Designing a minibinder against rubrerythrin

The target is bacterial rubrerythrin: MNIYQFAMQMEKDGEDFYRRLAAEATVSGLAKIFTLLADEEVKHYAVIVLLSRKEKNPHLAETAILENVKNVFSSMRDEKEQLAIDSTAATISYRKACAIEAASEEFYREKAGQTGDENERRIFSRLAGEEANHLRIMENILEFVSRPEPGNWLENSEWHHLDEY

The starting minibinder is: RSEKEEELLDILEEMEKYAEKIRDIAEKIENSPDLSDEEIEDLVIEIEGHAFFLGAFMKAFEKVFRQ

Predicted complex (target, then binder):
Amino acid sequence: MNIYQFAMQMEKDGEDFYRRLAAEATVSGLAKIFTLLADEEVKHYAVIVLLSRKEKNPHLAETAILENVKNVFSSMRDEKEQLAIDSTAATISYRKACAIEAASEEFYREKAGQTGDENERRIFSRLAGEEANHLRIMENILEFVSRPEPGNWLENSEWHHLDEY
Amino acid sequence: RSEKEEELLDILEEMEKYAEKIRDIAEKIENSPDLSDEEIEDLVIEIEGHAFFLGAFMKAFEKVFRQ
Repeated sequence: MNIYQFAMQMEKDGEDFYRRLAAEATVSGLAKIFTLLADEEVKHYAVIVLLSRKEKNPHLAETAILENVKNVFSSMRDEKEQLAIDSTAATISYRKACAIEAASEEFYREKAGQTGDENERRIFSRLAGEEANHLRIMENILEFVSRPEPGNWLENSEWHHLDEY
Repeated sequence: RSEKEEELLDILEEMEKYAEKIRDIAEKIENSPDLSDEEIEDLVIEIEGHAFFLGAFMKAFEKVFRQ
């Protein structure tokens, strides 16, 4: 089991990807969410470094990302912002993010199931769960930007997606 | 084998796995004439996710190889 160099590289590439999305976002709420996601990848990188050094009690801090993202969505809705989500390229980038997060979850769940090491099993299981949450965040972003009129989702089903965190 | 050689082989094995995932999706598109354009786009985007991993493994390979 010698996956640490490529796991660290994956998390670094993920951070860079989200920082790029944040820099390119034309909606400040989306830029904030992408920054939160990038900062989470930094935490993932750090705990993998601890695993690679055989630290006895590697710790991945609890995250508030789901609550923070929900608050950002609530703020965007309350402002009744007319969103100028104007780019097919941006939507394709968000779908790419979903594919990356789904693959990351699968990767960490597979490695958690393959290892005999207690620390690896615990941390990789936590990472897989956090990547699943990131996938859900990106799916909600896609649904948010895919609606022609934000007011239509305020009444019904789209709000339920945020509550499913 | 040395530890370095074992690590390089492990990285190559992972790369082959993701290349196979891409090939399997390409075959699915080729063999499924009933797929809509939207369904094909979803599968291509899935390929991009696997390609992202291949890129990370290639960078990791270079770092280990140069050590």

All structures here are computer models, and every effect on binding is predicted from them rather than measured.

Problem: What does the swap A56S, in the binder's second helix, do to the starting design?

Solution: It is predicted to strengthen binding, and this candidate becomes the working design. Ala56 rests against the target's Gln9 and Met10. Serine keeps those contacts, adds target Phe6 and hydrogen-bonds to target Asp13. Its hydroxyl probably helps by reaching a polar partner with little extra bulk.

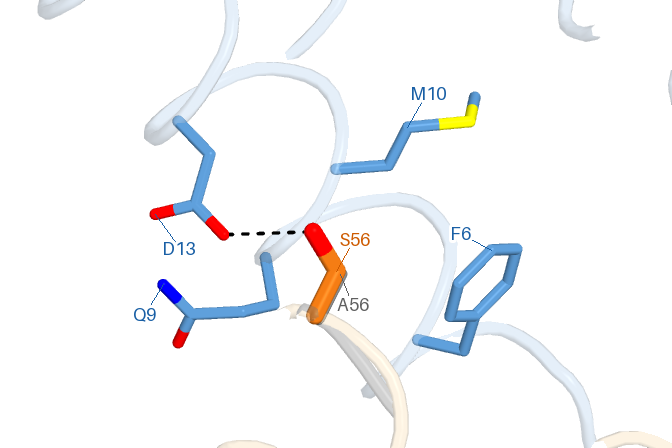
A56S, with the old side chain gray, the new one orange, and target Phe6, Gln9, Met10 and Asp13 blue. The close-ups each come from a single predicted structure, whose polar contacts are dashed; the text goes by what most predictions agree on, which may be fewer bonds.

Problem: How does F52V, a turn earlier in that helix, fare?

Solution: The candidate is predicted to bind more weakly, so Phe52 stays. Its ring spans the target's Asp13, Phe17 and Ile100, whereas valine reaches only Ile100, apparently too short to cover the patch.

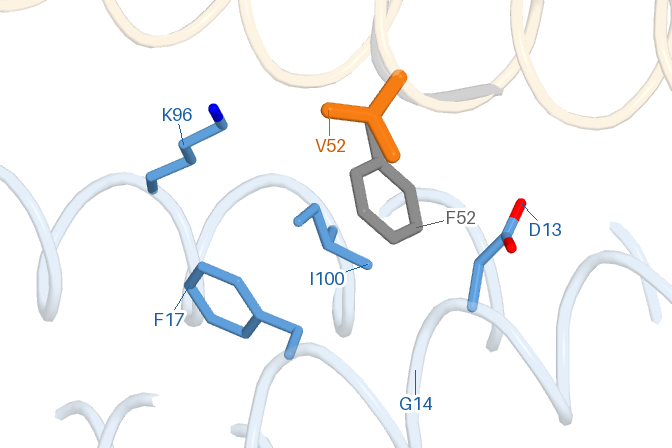
F52V with target Asp13, Phe17 and Ile100.

Problem: What follows from I45Y, also in the second helix?

Solution: Binding becomes more likely, by the model, and the swap is kept. Isoleucine touches target Arg95, while the longer tyrosine also reaches target Ile92. Binder Glu48 gains a salt bridge to target Lys96, and either addition could contribute.

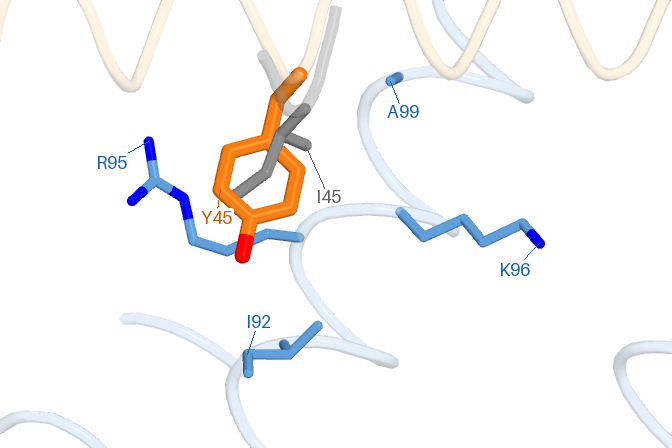
I45Y with target Ile92, Arg95 and Lys96.

Problem: E7T/F57L alters the first and second helices together. What is the effect?

Solution: Predicted binding is about the same, and neither swap is adopted. Thr7 hydrogen-bonds to target Asn2, which glutamate simply leans against. Leu57 meets target Phe6 as phenylalanine does, suggesting that this contact needs no aromatic ring on the binder.

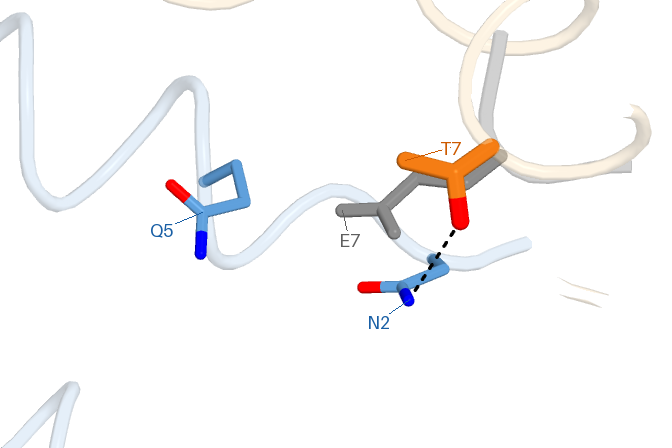
E7T with target Asn2 and Gln5.

Problem: How does F52H/F57W, in the second helix, compare with the working design?

Solution: This pair is predicted to weaken binding and is dropped. The smaller, more polar His52 keeps target Ile100 but loses Asp13, while Trp57 still meets target Phe6. The binder's first helix picks up target Met1, but binder Glu7, Glu48 and Ser56 lose target Asn2, Lys96 and Gln9, respectively. Neither swap can be blamed alone.

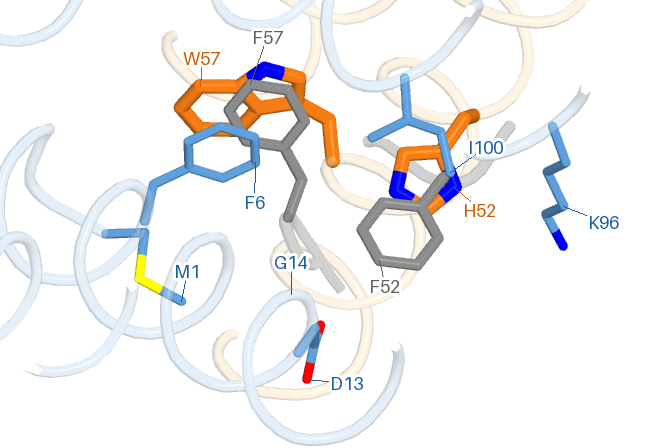
F52H/F57W with target Met1, Phe6, Asp13 and Ile100.

Problem: What happens when E41V removes a charge early in the second helix?

Solution: The model finds binding about equally likely, so Glu41 remains. Glutamate lies against target Arg95 and forms a salt bridge with it, whereas valine only grazes it. That bridge seems dispensable, perhaps because water competes for such charges.

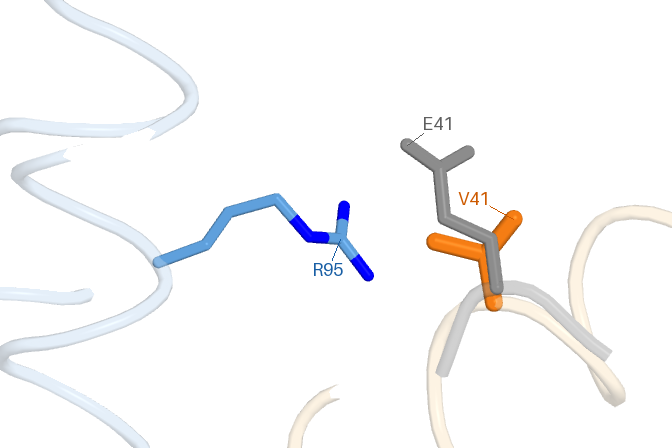
E41V with target Arg95.

Problem: What comes of E7T/E46R/F57A, spread over the first two helices?

Solution: The candidate is predicted to bind more tightly, and all three swaps enter the working design. Thr7 hydrogen-bonds to target Asn2, position 46 has no lasting target contact before or after, and even the small Ala57 touches target Phe6. Binder Tyr18 gains target Phe6, and binder Phe52 gains target Phe17. Binder Phe53 trades target Phe107 for Ile100, while binder Ala60 loses target Gln5. Less bulk at 57 may let the helices settle differently, but that swap's share is not isolated.

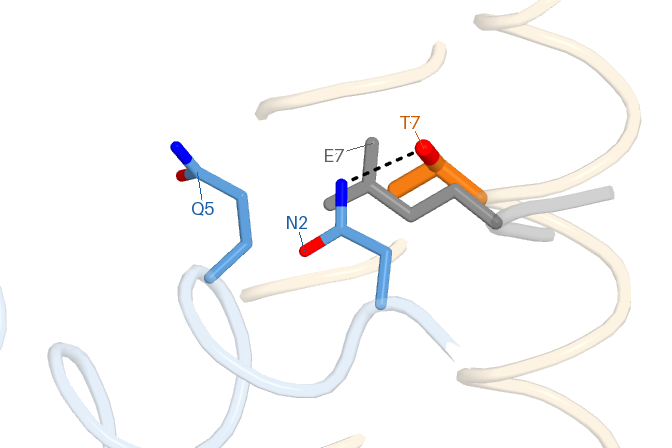
E7T with target Asn2 and Gln5.

Problem: E6K reverses a charge in the first helix. How does binding respond?

Solution: Predicted binding hardly moves, and Glu6 is retained. Neither side chain touches the target consistently, so the charge probably has little to act on.

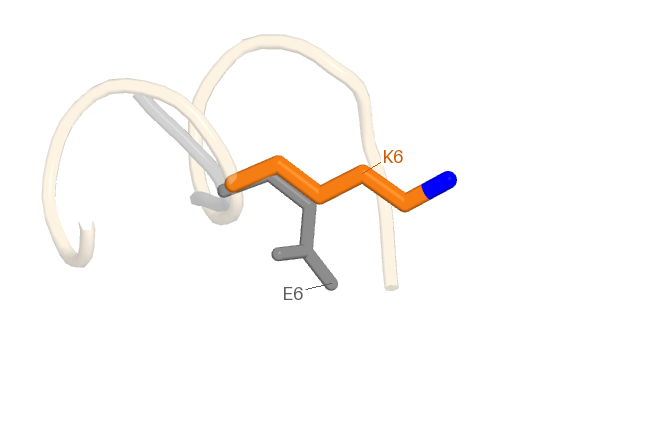
E6K, with no target residue near enough to be drawn.

Problem: What is the result of T7N/D10W/A57W, across the first two helices?

Solution: The candidate is far less likely to bind, by the model, and is discarded. Asn7 hydrogen-bonds to the backbone of target Met1, replacing threonine's bond to Asn2. Trp10 covers target Met1, Asn2 and Ile3 but lacks aspartate's bond to the Asn2 backbone. Trp57 touches target Phe6, which binder Glu14 and Tyr18 lose and binder Phe53 gains. Crowding around Phe6 is a plausible cause, though the other swaps may share responsibility.

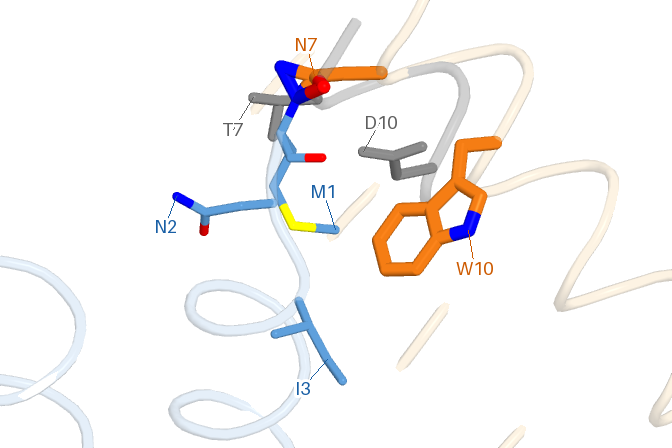
T7N/D10W with target Met1, Asn2 and Ile3.

Problem: How does D10T/F53L, with a swap in each of those helices, perform?

Solution: Tighter binding is predicted, and both swaps are carried forward. Asp10 touches target Met1 and bonds to the Asn2 backbone; Thr10 instead sits against target Asn2 and Ile3, and binder Glu14 now reaches Ile3 too. On the target, Leu53 keeps Met10 and Ala103, gives up Ile100 and Ser104, and adds Phe6. A better fit to these nonpolar side chains may explain the gain, which belongs to the pair.

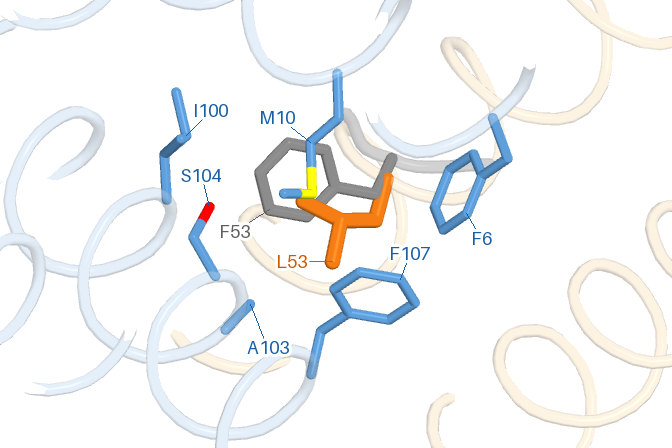
F53L with target Phe6, Met10, Ile100, Ala103 and Ser104.

Problem: What does E14T/F52Y, again spanning both helices, do?

Solution: It is predicted to weaken binding, so the working design stands. Thr14 keeps target Phe6 but loses Ile3 and the salt bridge to Lys111. Tyr52 hydrogen-bonds to the backbone of target Asp13 and reaches Lys96, yet leaves Gly14 and Phe17. The new bond apparently cannot offset the combined losses.

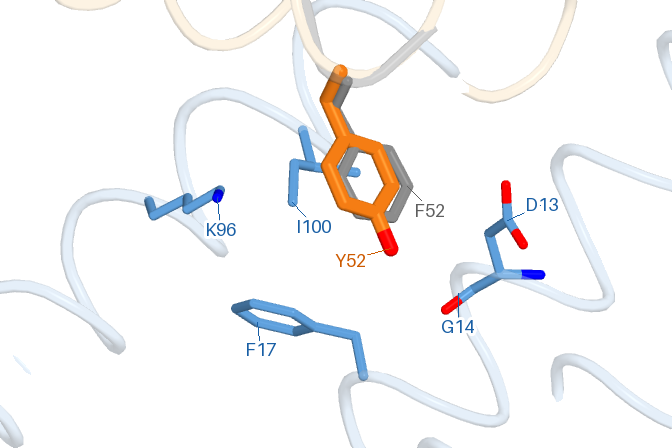
F52Y with target Asp13, Gly14, Phe17, Lys96 and Ile100.

Problem: How does E6K fare in the present working design?

Solution: Binding is about as likely as before, by the model, and the swap is left out. Either side chain at this first-helix position only brushes target Asn2.

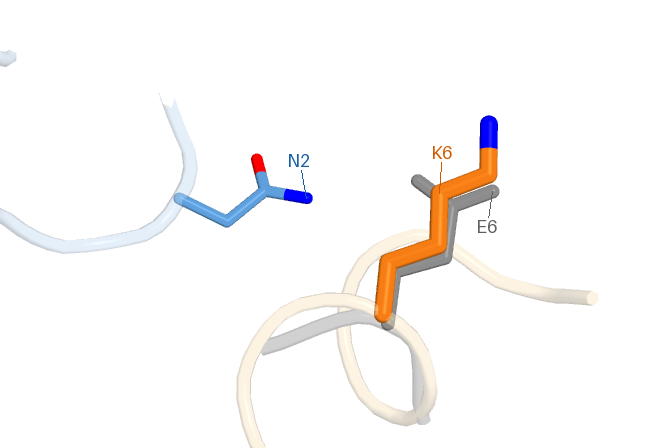
E6K with target Asn2.

Problem: What is the effect of Y18L in the first helix?

Solution: The prediction is essentially unchanged, and Tyr18 stays. Leucine preserves the contact with target Phe6, so a nonpolar side chain may suffice. Elsewhere, binder His50 gains target Ala103, while binder Lys17 loses its salt bridge to target Glu110.

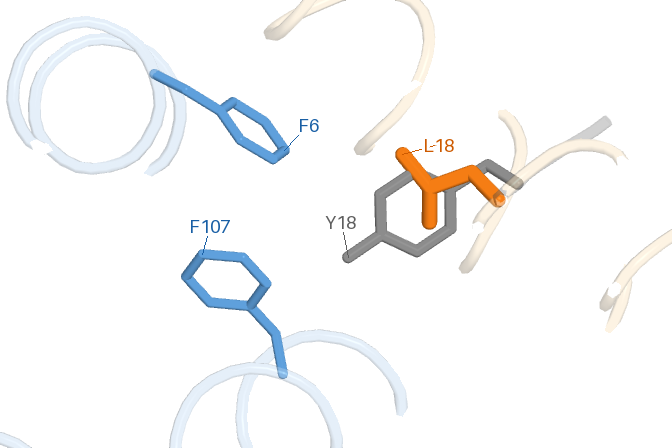
Y18L with target Phe6 and Phe107.

Problem: What happens with T10A, earlier in the same helix?

Solution: The candidate is predicted to bind about as tightly, and Thr10 is retained. Alanine still touches target Asn2, but both it and binder Glu14 lose target Ile3. Those Ile3 contacts therefore seem to matter little.

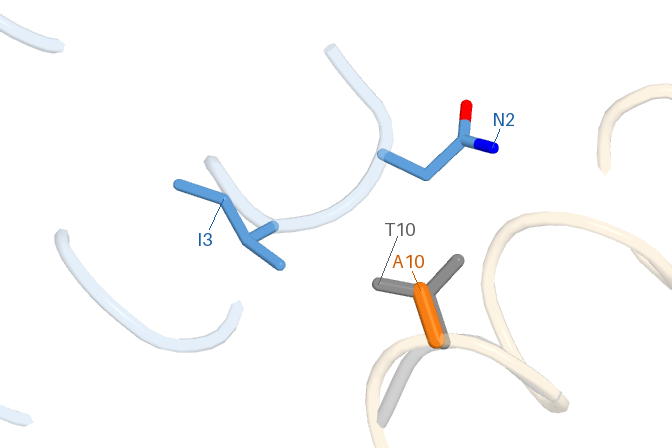
T10A with target Asn2 and Ile3.

Problem: T10Q/G49F/K59Q makes one swap in the first helix and two in the second. What results?

Solution: Much weaker binding is predicted, and none is kept. Gln10 retains target Asn2 and Ile3 and bonds to the Asn2 backbone. Gly49 lies just off target Ala99, Ile100 and Ala103, whereas Phe49 presses against Ala102, Ala103 and Glu106. Gln59 hydrogen-bonds to target Gln9 but forfeits lysine's salt bridge to Asp13. Binder Glu41 and Lys21 also lose their bridges to target Arg95 and Glu106. The ring may wedge the surfaces apart, but its effect cannot be separated from the other swaps.

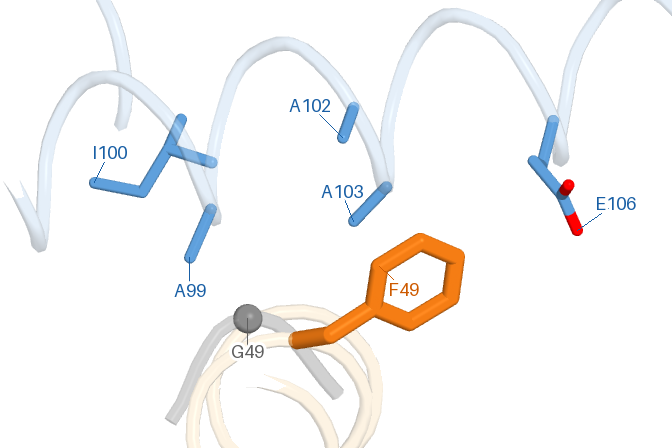
G49F with target Ala99, Ile100, Ala102, Ala103 and Glu106.

Problem: How does V64T, late in the second helix, compare?

Solution: By the model, binding is no more or less likely, so Val64 remains. Threonine largely loses valine's contact with target Gln5, while binder Thr7 picks up that residue, possibly compensating.

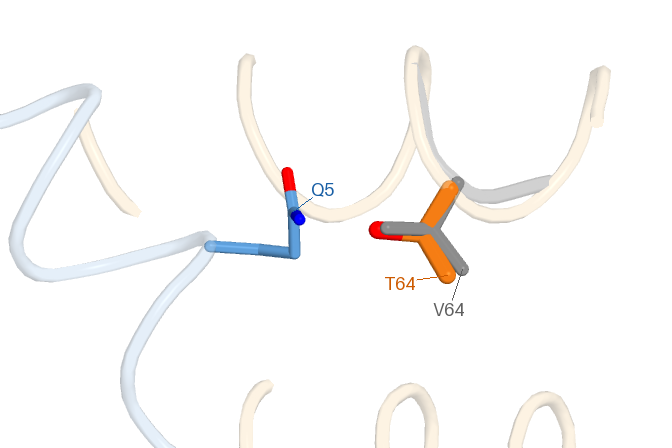
V64T with target Gln5.

The best design overall carries E7T/D10T/I45Y/E46R/F53L/A56S/F57A. It is predicted to bind far more tightly than the start, with a confidently modelled interface.

Its sequence is: RSEKEETLLTILEEMEKYAEKIRDIAEKIENSPDLSDEEIEDLVYRIEGHAFLLGSAMKAFEKVFRQ

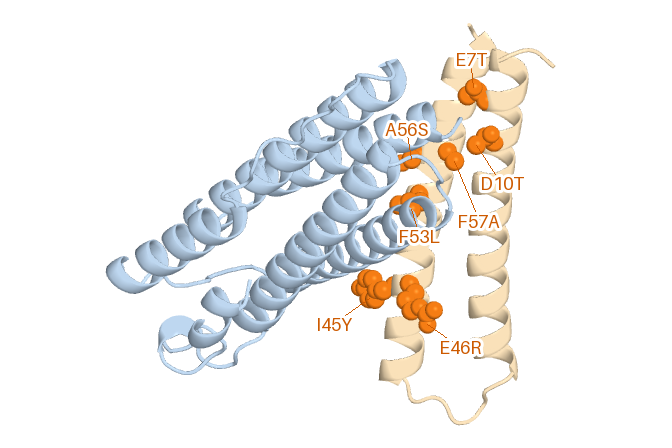
The final complex, with the target pale blue, the binder pale orange and the side chains that differ from the start as orange spheres.

Against this target, the predictions favor a second helix that covers the nonpolar patch around target Phe6, Met10, Phe17 and Ile100 with side chains of fitting size. On the binder, that means phenylalanine at 52, a small hydrogen-bonding serine at 56 facing target Asp13, and, farther along, tyrosine at 45 against target Arg95. Binder Leu53 and Ala57 also fit, though each is favored only as part of a group of swaps.

The predictions further favor designs that retain the salt bridges from binder Glu14 to target Lys111 and from binder Lys59 to target Asp13, although neither is tested alone. Binder positions 6, 10, 18, 41 and 64 tolerate the single swaps tried. The changes to avoid are valine at 52 and, on the less certain evidence of combined swaps, histidine or tyrosine there, tryptophan at 57 and a bulky ring in place of Gly49.